User: My target is an AraC-type DNA-binding domain-containing protein from Pseudomonas: MDIAMTQVPQYPCSICKTMDGIKQQTAVSGGLTLWRERLAKQLILEKLGENIEVSELARACALSRSYFSRAFKRSTGLSPQEWIRCQRIARAKCLIQHTDMTLTQISHECGFCDQSHFSHIFSRTEGINPFTWRGHALKNTDNSKVFAASGF

My starting nanobody is: DVQLVESGGGLVQPGGSLRLSCAASGFIFSTAMMGWFRQAPGKEREFIGAISMADGFVYYEVSEKGRFTISRDNSKNTLYLQMNSLRPEDTAVYYCAAAEFEEEDRDFDYWGQGTLVTVSS

Modelled complex:
Amino acid sequence: MDIAMTQVPQYPCSICKTMDGIKQQTAVSGGLTLWRERLAKQLILEKLGENIEVSELARACALSRSYFSRAFKRSTGLSPQEWIRCQRIARAKCLIQHTDMTLTQISHECGFCDQSHFSHIFSRTEGINPFTWRGHALKNTDNSKVFAASGF
Amino acid sequence: DVQLVESGGGLVQPGGSLRLSCAASGFIFSTAMMGWFRQAPGKEREFIGAISMADGFVYYEVSEKGRFTISRDNSKNTLYLQMNSLRPEDTAVYYCAAAEFEEEDRDFDYWGQGTLVTVSS
Repeated sequence: MDIAMTQVPQYPCSICKTMDGIKQQTAVSGGLTLWRERLAKQLILEKLGENIEVSELARACALSRSYFSRAFKRSTGLSPQEWIRCQRIARAKCLIQHTDMTLTQISHECGFCDQSHFSHIFSRTEGINPFTWRGHALKNTDNSKVFAASGF
Repeated sequence: DVQLVESGGGLVQPGGSLRLSCAASGFIFSTAMMGWFRQAPGKEREFIGAISMADGFVYYEVSEKGRFTISRDNSKNTLYLQMNSLRPEDTAVYYCAAAEFEEEDRDFDYWGQGTLVTVSS
């Protein structure tokens, strides 16, 4: 159960997938080298539940902060902070679908400063608040087939 | 004036372990990125992983997860590659590489001459 619940699909956000496809085709002029981009993304994902300073990401890449931010946006289509937010929302959706955590617990697990901020960002991203979204996500689960197959 | 010198290569049996070292000089080590690469006979050079010398964060290519560990000792200007559970397909020349802190993103600028690792019974 815990292994399945912690196996959020890595980076399923359509925006992130589109930008990753662009970088895989060719190195984007003025963007990050592929290994720096991968390092920055890995560092973000490992620290997603914590405070992330853009200056720390840049230092890890051996780049100035200003260049890192521009190059990251060139490579991914999103600023570092926007990309982090996208990943936090993606993790929150997985936790809503696969756990009984409260929205307060989820907001803290995903690195939001409080539930109100989490709910606001989630609503702007998904079009509905996370409580309503949870109701829709749970209704779409085929409990009979899932329970019979999982044998948990 | 930048020098990267790998050492610690040699012959090892399958399942064995080996620790490679890369001694670095001629640049500001503590703010650089450093990495390990390998090249098996007849194959293209393969990236293993990179480490931020400033804070020690390590990126690994997915295929090397769990067997290889990259670390550093800033007091000795040395990068390490610990290789465990070695297999015959790990036979290659292993290179360290460095990218200095830059105002613009560049690939690895400096390379060592490499050290041969042979995994064979």

How does it sit on the target?

Reply: The predictions give it no reliable placement. All structures and binding effects here come from computation rather than measurement. Numbering is sequential along each chain, with no antibody scheme. Each variant is compared with the incumbent, the best design so far.

User: If A50V and D107G were the only differences from the start, would binding remain the same?

Reply: No, predicted binding increases, and this variant becomes the incumbent. Val50 in CDR2 rests against target Trp35, while Gly107 in CDR3 grazes target Thr33, Trp35 and Arg36. Valine adds hydrophobic surface and glycine may make room, but neither swap is tested alone.

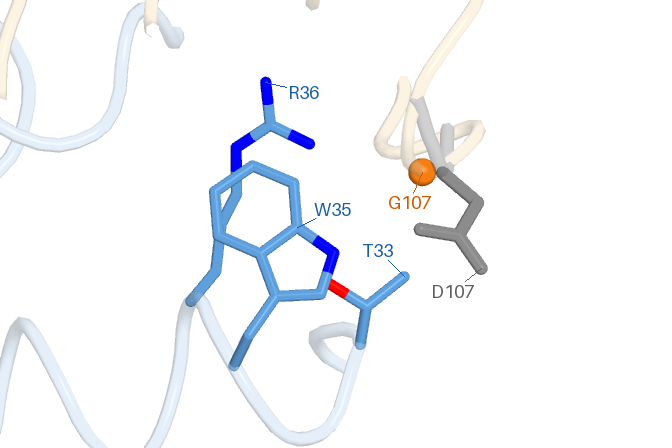
D107G beside target Thr33, Trp35 and Arg36, with the old side chain gray, the new residue orange and the target blue. These views use one predicted model apiece and draw its polar contacts as dashes; the text counts only contacts that most of the models share.

User: How do E102R and E103Y affect the thermodynamic favourability of binding?

Reply: It is predicted to be about the same, so the incumbent stays. Binder residue 102 keeps its backbone hydrogen bond to target Ala62, which needs no particular side chain. Tyr103 leans against target Ser64, replacing the hydrogen bond from Glu103.

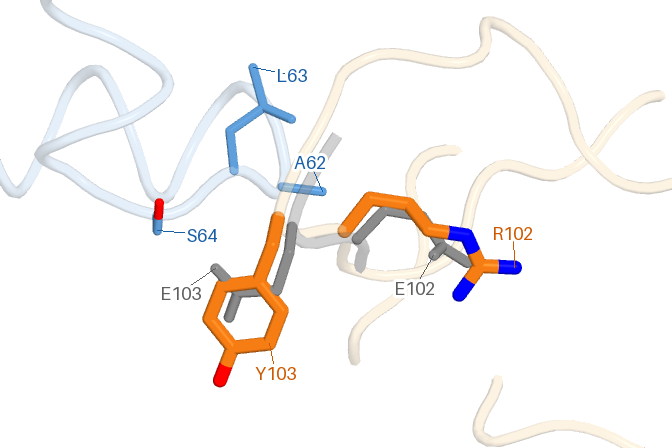
E102R and E103Y with target Ala62, Leu63 and Ser64.

User: Are S52N and Y59W harmful or helpful to the complex?

Reply: Harmful, by prediction, and both are dropped. In the incumbent, Ser52 hydrogen-bonds to the backbone of target Ala60, and Tyr59 lies against target Arg38, Leu39 and Gln42. The variant has no dependable placement; either larger side chain might crowd the CDR2 interface.

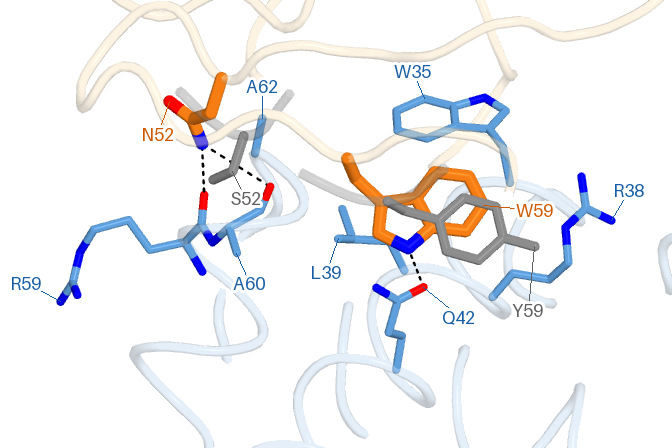
S52N and Y59W amid target residues including Arg38, Leu39, Gln42 and Ala60.

User: Should S52D alone go into the affinity-maturation round?

Reply: No; it is predicted to undermine binding severely, and the pose becomes uncertain. Unlike the binder's serine hydroxyl, a charged aspartate side chain cannot donate a hydrogen bond, so it may fit poorly against the backbone of target Ala60.

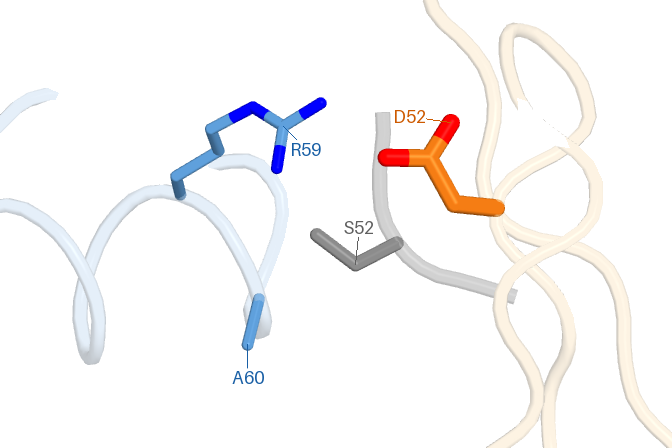
S52D near target Arg59 and Ala60.

User: I'm planning to introduce F101A. What happens to binding?

Reply: Predicted binding stays put, and the binder keeps Phe101. Its ring covers target Ala62, Leu63 and Ser64, whereas alanine reaches only Ala62. The extra contact apparently contributes little.

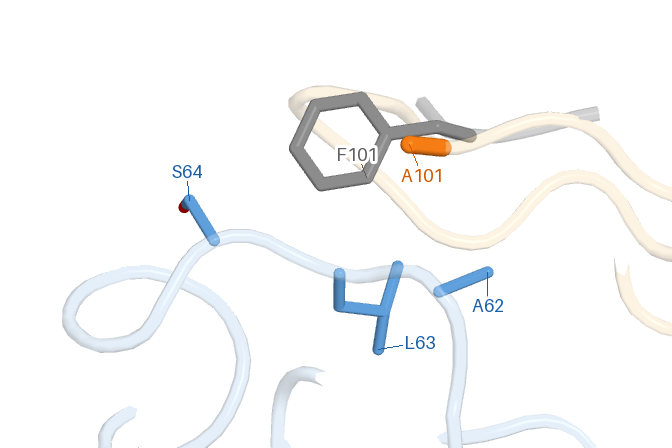
F101A against target Ala62, Leu63 and Ser64.

User: Could M33V give the binder a tighter hold?

Reply: Yes, a tighter hold is predicted, and the swap is carried forward. Met33 in CDR1 contacts target Trp35, Leu39, Cys61 and Ala62; valine keeps only Trp35 and Cys61. A compact, less flexible side chain may fit this hydrophobic patch better despite its shorter reach.

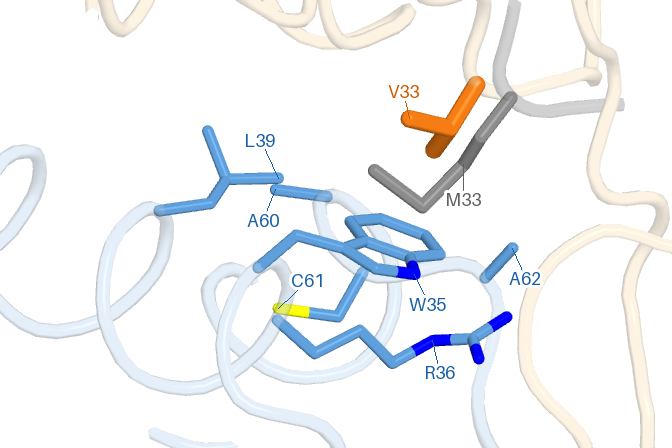
M33V among target residues including Trp35, Leu39, Cys61 and Ala62.

User: If D55G were the only difference from the incumbent, would binding remain the same?

Reply: No, predicted binding falls sharply, so the binder keeps Asp55. The variant cannot be placed reliably, yet this aspartate has no consistent target contact, so contacts do not explain the loss. Glycine might make CDR2 too flexible.

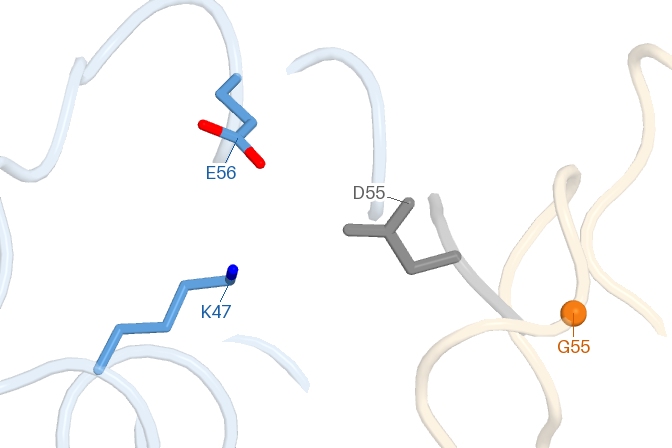
D55G laid onto the earlier design's pose, with target Lys47 and Glu56.

User: How is the favourability of binding affected by M53L?

Reply: It is essentially unaffected in the predictions, and the incumbent stands. Methionine and leucine both lie against target Arg59, and their similar hydrophobic bulk seems interchangeable here.

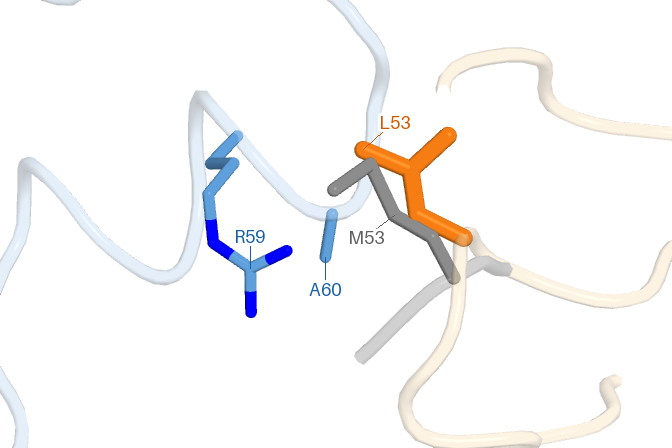
M53L beside target Arg59 and Ala60.

User: Do V50I and Y59D together help or harm the complex?

Reply: They are predicted to harm it greatly, and neither is kept. The incumbent's Val50 meets target Trp35 and Leu39, and its Tyr59 meets target Arg38, Leu39 and Gln42; the variant finds no settled pose. Isoleucine may overfill its space, or aspartate may poorly replace the broad aromatic ring.

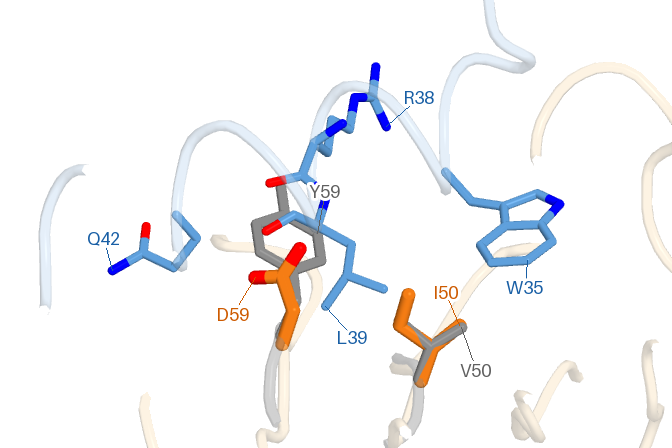
V50I and Y59D laid onto the earlier design's pose, with target Trp35, Arg38, Leu39 and Gln42.

User: Do D105M and R106D belong in affinity maturation?

Reply: No; predicted binding is far weaker, with no trustworthy placement. Binder Asp105 nestles among target Leu32, Thr33, Arg36, Leu63 and Tyr67. It hydrogen-bonds to that threonine's side chain and backbone and forms a salt bridge with the arginine, chemistry methionine cannot reproduce. Binder Arg106 only brushes target Arg36, making D105M the likelier cause, though the pair cannot establish that.

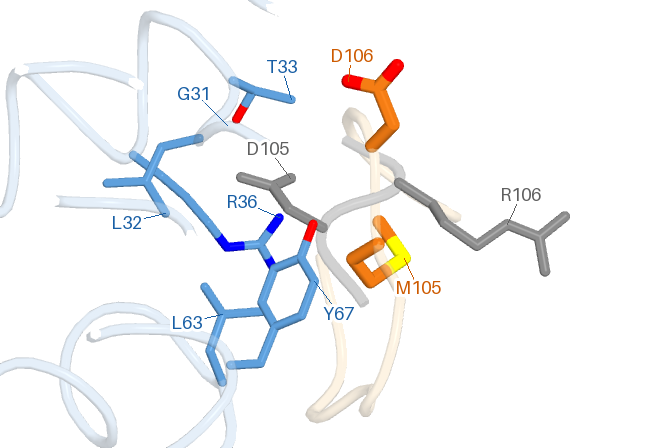
D105M and R106D laid onto the earlier design's pose, near target Leu32, Thr33, Arg36, Leu63 and Tyr67.

User: What happens to binding if I introduce E102G?

Reply: Predicted binding increases, giving a new incumbent. The binder gives up Glu102's salt bridge to target Arg36, but Gly102 makes backbone-to-backbone hydrogen bonds with target Ser64 as well as Ala62. Glycine's freedom may let CDR3 follow this target loop more closely.

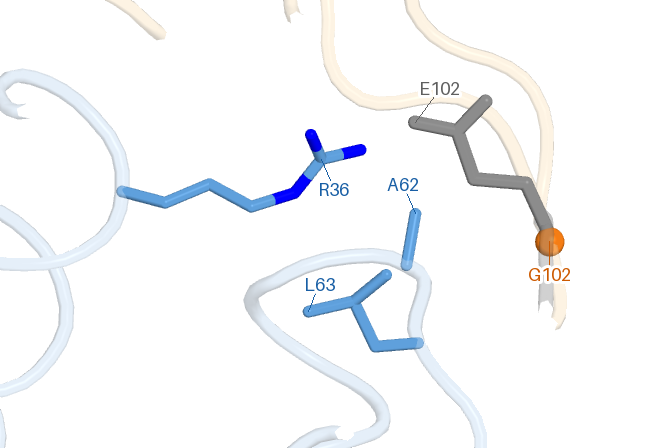
E102G with target Arg36, Ala62 and Leu63.

User: Could G107A tighten the hold?

Reply: No, the predicted hold is much looser, so Gly107 stays. Its backbone hydrogen-bonds to target Arg36, whereas alanine merely skims target Thr33. Binder Arg106 picks up a backbone bond to Arg36, and binder Asp105 loses contact with target Leu63. Even a methyl group seems to disturb this loop.

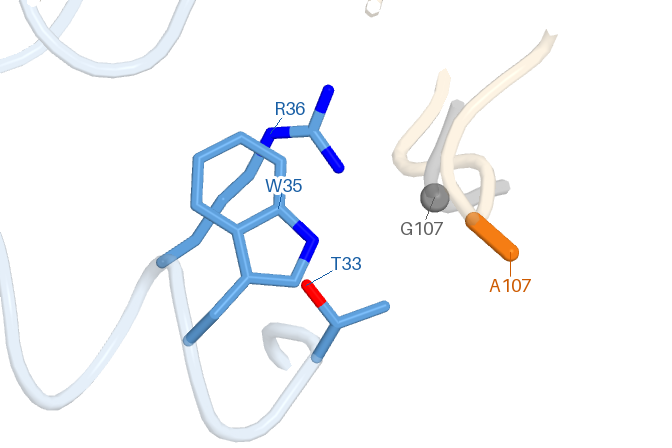
G107A beside target Thr33, Trp35 and Arg36.

User: With D105V as the only change, would binding remain the same?

Reply: No, it is expected to drop steeply, and the swap is set aside. Valine loses the aspartate's hydrogen bonds and salt bridge, making only faint contact with target Thr33 and Arg36. Binder Gly107 also loses its bond to Arg36, suggesting that the disruption spreads along CDR3.

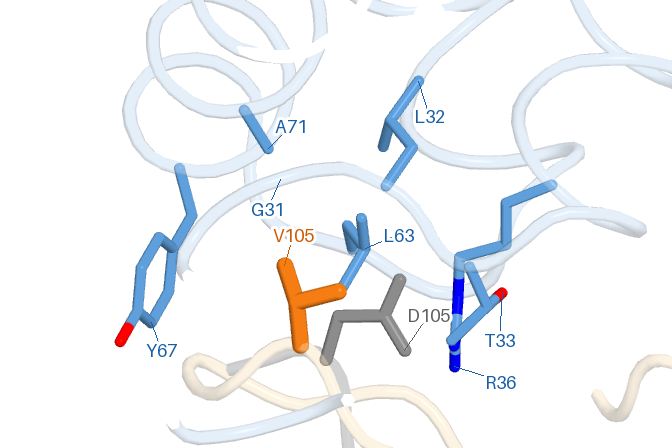
D105V with the old binder laid onto the new pose, near target Thr33, Arg36, Leu63 and Tyr67.

User: What does D105H do to the favourability of binding?

Reply: It goes far down in the predictions, leaving the incumbent in place. Histidine only grazes target Thr33, Arg36, Leu63 and Tyr67, and binder Gly107 again loses its hydrogen bond. Though polar, histidine is bulkier and lacks the negative charge, probably a poor match for this site.

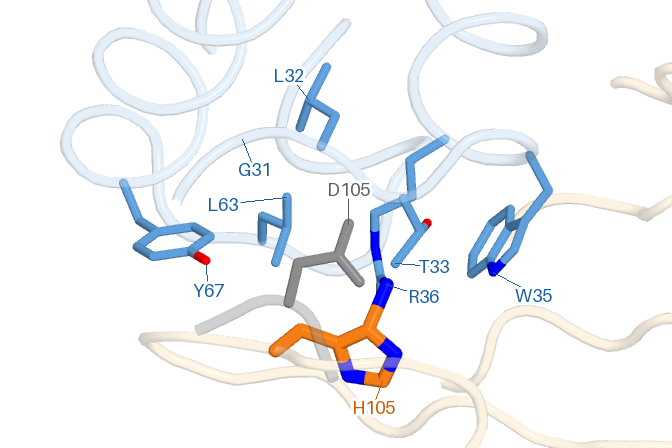
D105H among target residues including Thr33, Arg36, Leu63 and Tyr67.

User: Is the pair E100Y and E104R harmful or helpful?

Reply: Harmful, as modelled, so neither is retained. Binder Glu100 lightly touches target Arg36 and Ala62, and tyrosine brushes only Ala62. Binder residue 104 meets target Tyr67 either way, while binder Met53 gains contact with target Ala62. These small shifts do not clearly explain the loss.

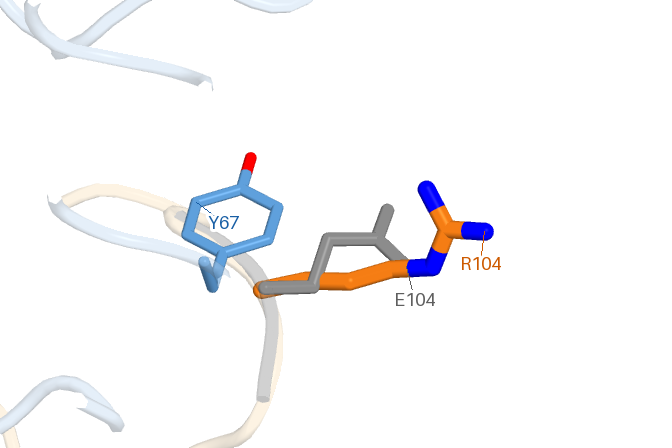
E104R against target Tyr67.

User: Should D105G go into affinity maturation?

Reply: No; it is predicted to weaken binding. Glycine keeps the backbone hydrogen bond to target Tyr67, but the aspartate's other contacts disappear, as does binder Gly107's bond to target Arg36. The penalty is milder than with valine or histidine, perhaps because glycine forces no unsuitable side chain into the site.

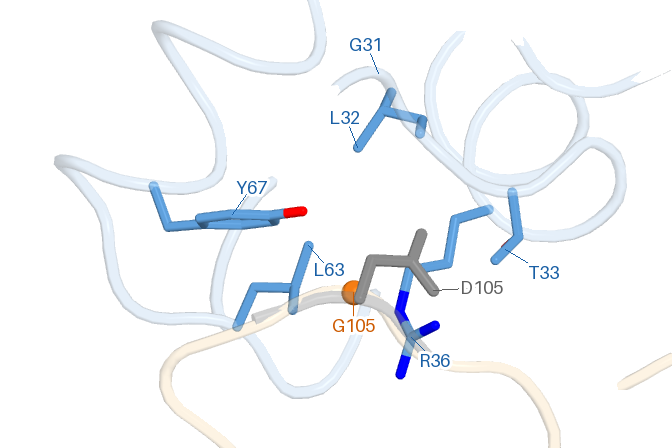
D105G near target Leu32, Thr33, Arg36, Leu63 and Tyr67.

User: Suppose I introduce S52E and M53G. What happens to binding?

Reply: Computed binding increases, and both swaps join the incumbent. Glu52 rests against target Ala60 without serine's hydrogen bond, and Gly53 gives up methionine's contact with target Arg59. The contacts do not explain the gain. Glycine might help CDR2 accommodate glutamate, but neither swap can be credited alone.

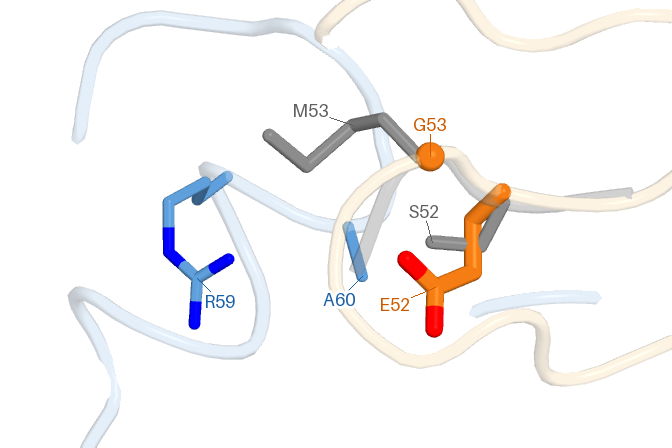
S52E and M53G beside target Arg59 and Ala60.

User: Could F57K and E104W give a tighter hold?

Reply: No, a far looser hold is predicted, with no clear pose, and both are dropped. Binder Phe57 lies along a target helix at Leu39, Gln42, Leu43 and Glu46, and binder Glu104 contacts target Tyr67. Lysine may cover the leucines poorly, or tryptophan may crowd the tyrosine.

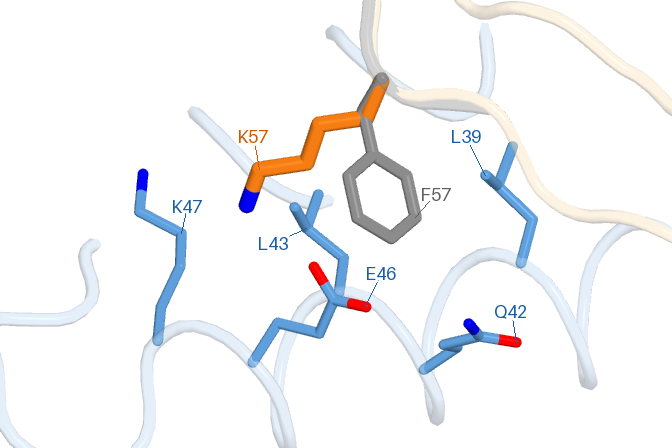
F57K laid onto the earlier design's pose, with target Leu39, Gln42, Leu43, Glu46 and Lys47.

User: Which variant ranks highest overall?

Reply: The one carrying M33V, A50V, S52E, M53G, E102G and D107G: DVQLVESGGGLVQPGGSLRLSCAASGFIFSTAVMGWFRQAPGKEREFIGVIEGADGFVYYEVSEKGRFTISRDNSKNTLYLQMNSLRPEDTAVYYCAAAEFGEEDRGFDYWGQGTLVTVSS

It is predicted to bind far better than the start, with a confidently modelled interface.

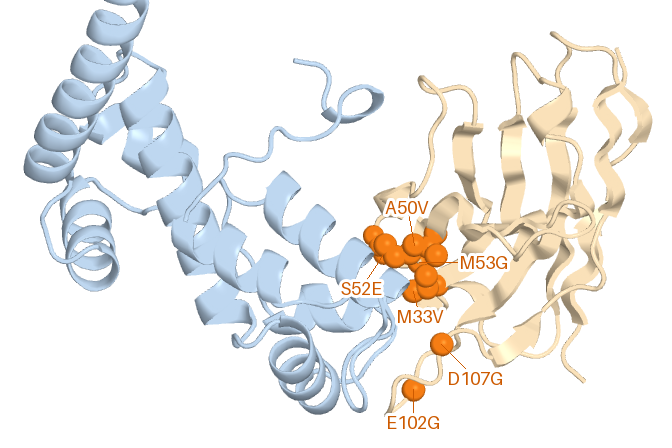
The whole final complex, with the target pale blue, the binder pale orange and side chains that differ from the start as orange spheres.

User: What does this target want from a binder?

Reply: The predictions favour hydrophobic cover for target Trp35, supplied by binder Val33, Phe47, Val50, Ala99 and Phe108. The binder's aromatic Phe57 and Tyr59 extend that cover around target Leu39 and Gln42, while its framework Glu61 pairs with target Arg38.

In CDR3, they favour aspartate at 105 to engage target Thr33 and Arg36, with glycines at 102 and 107 making backbone hydrogen bonds. In CDR2, they favour Glu52 with Gly53 as a pair. Binder positions 101 and 103 appear more tolerant.

On the binder, they argue against replacing Asp105, enlarging Gly107, or placing aspartate at 52 or glycine at 55. Replacing Phe57 or Tyr59 also looks risky, though that evidence comes only from paired swaps.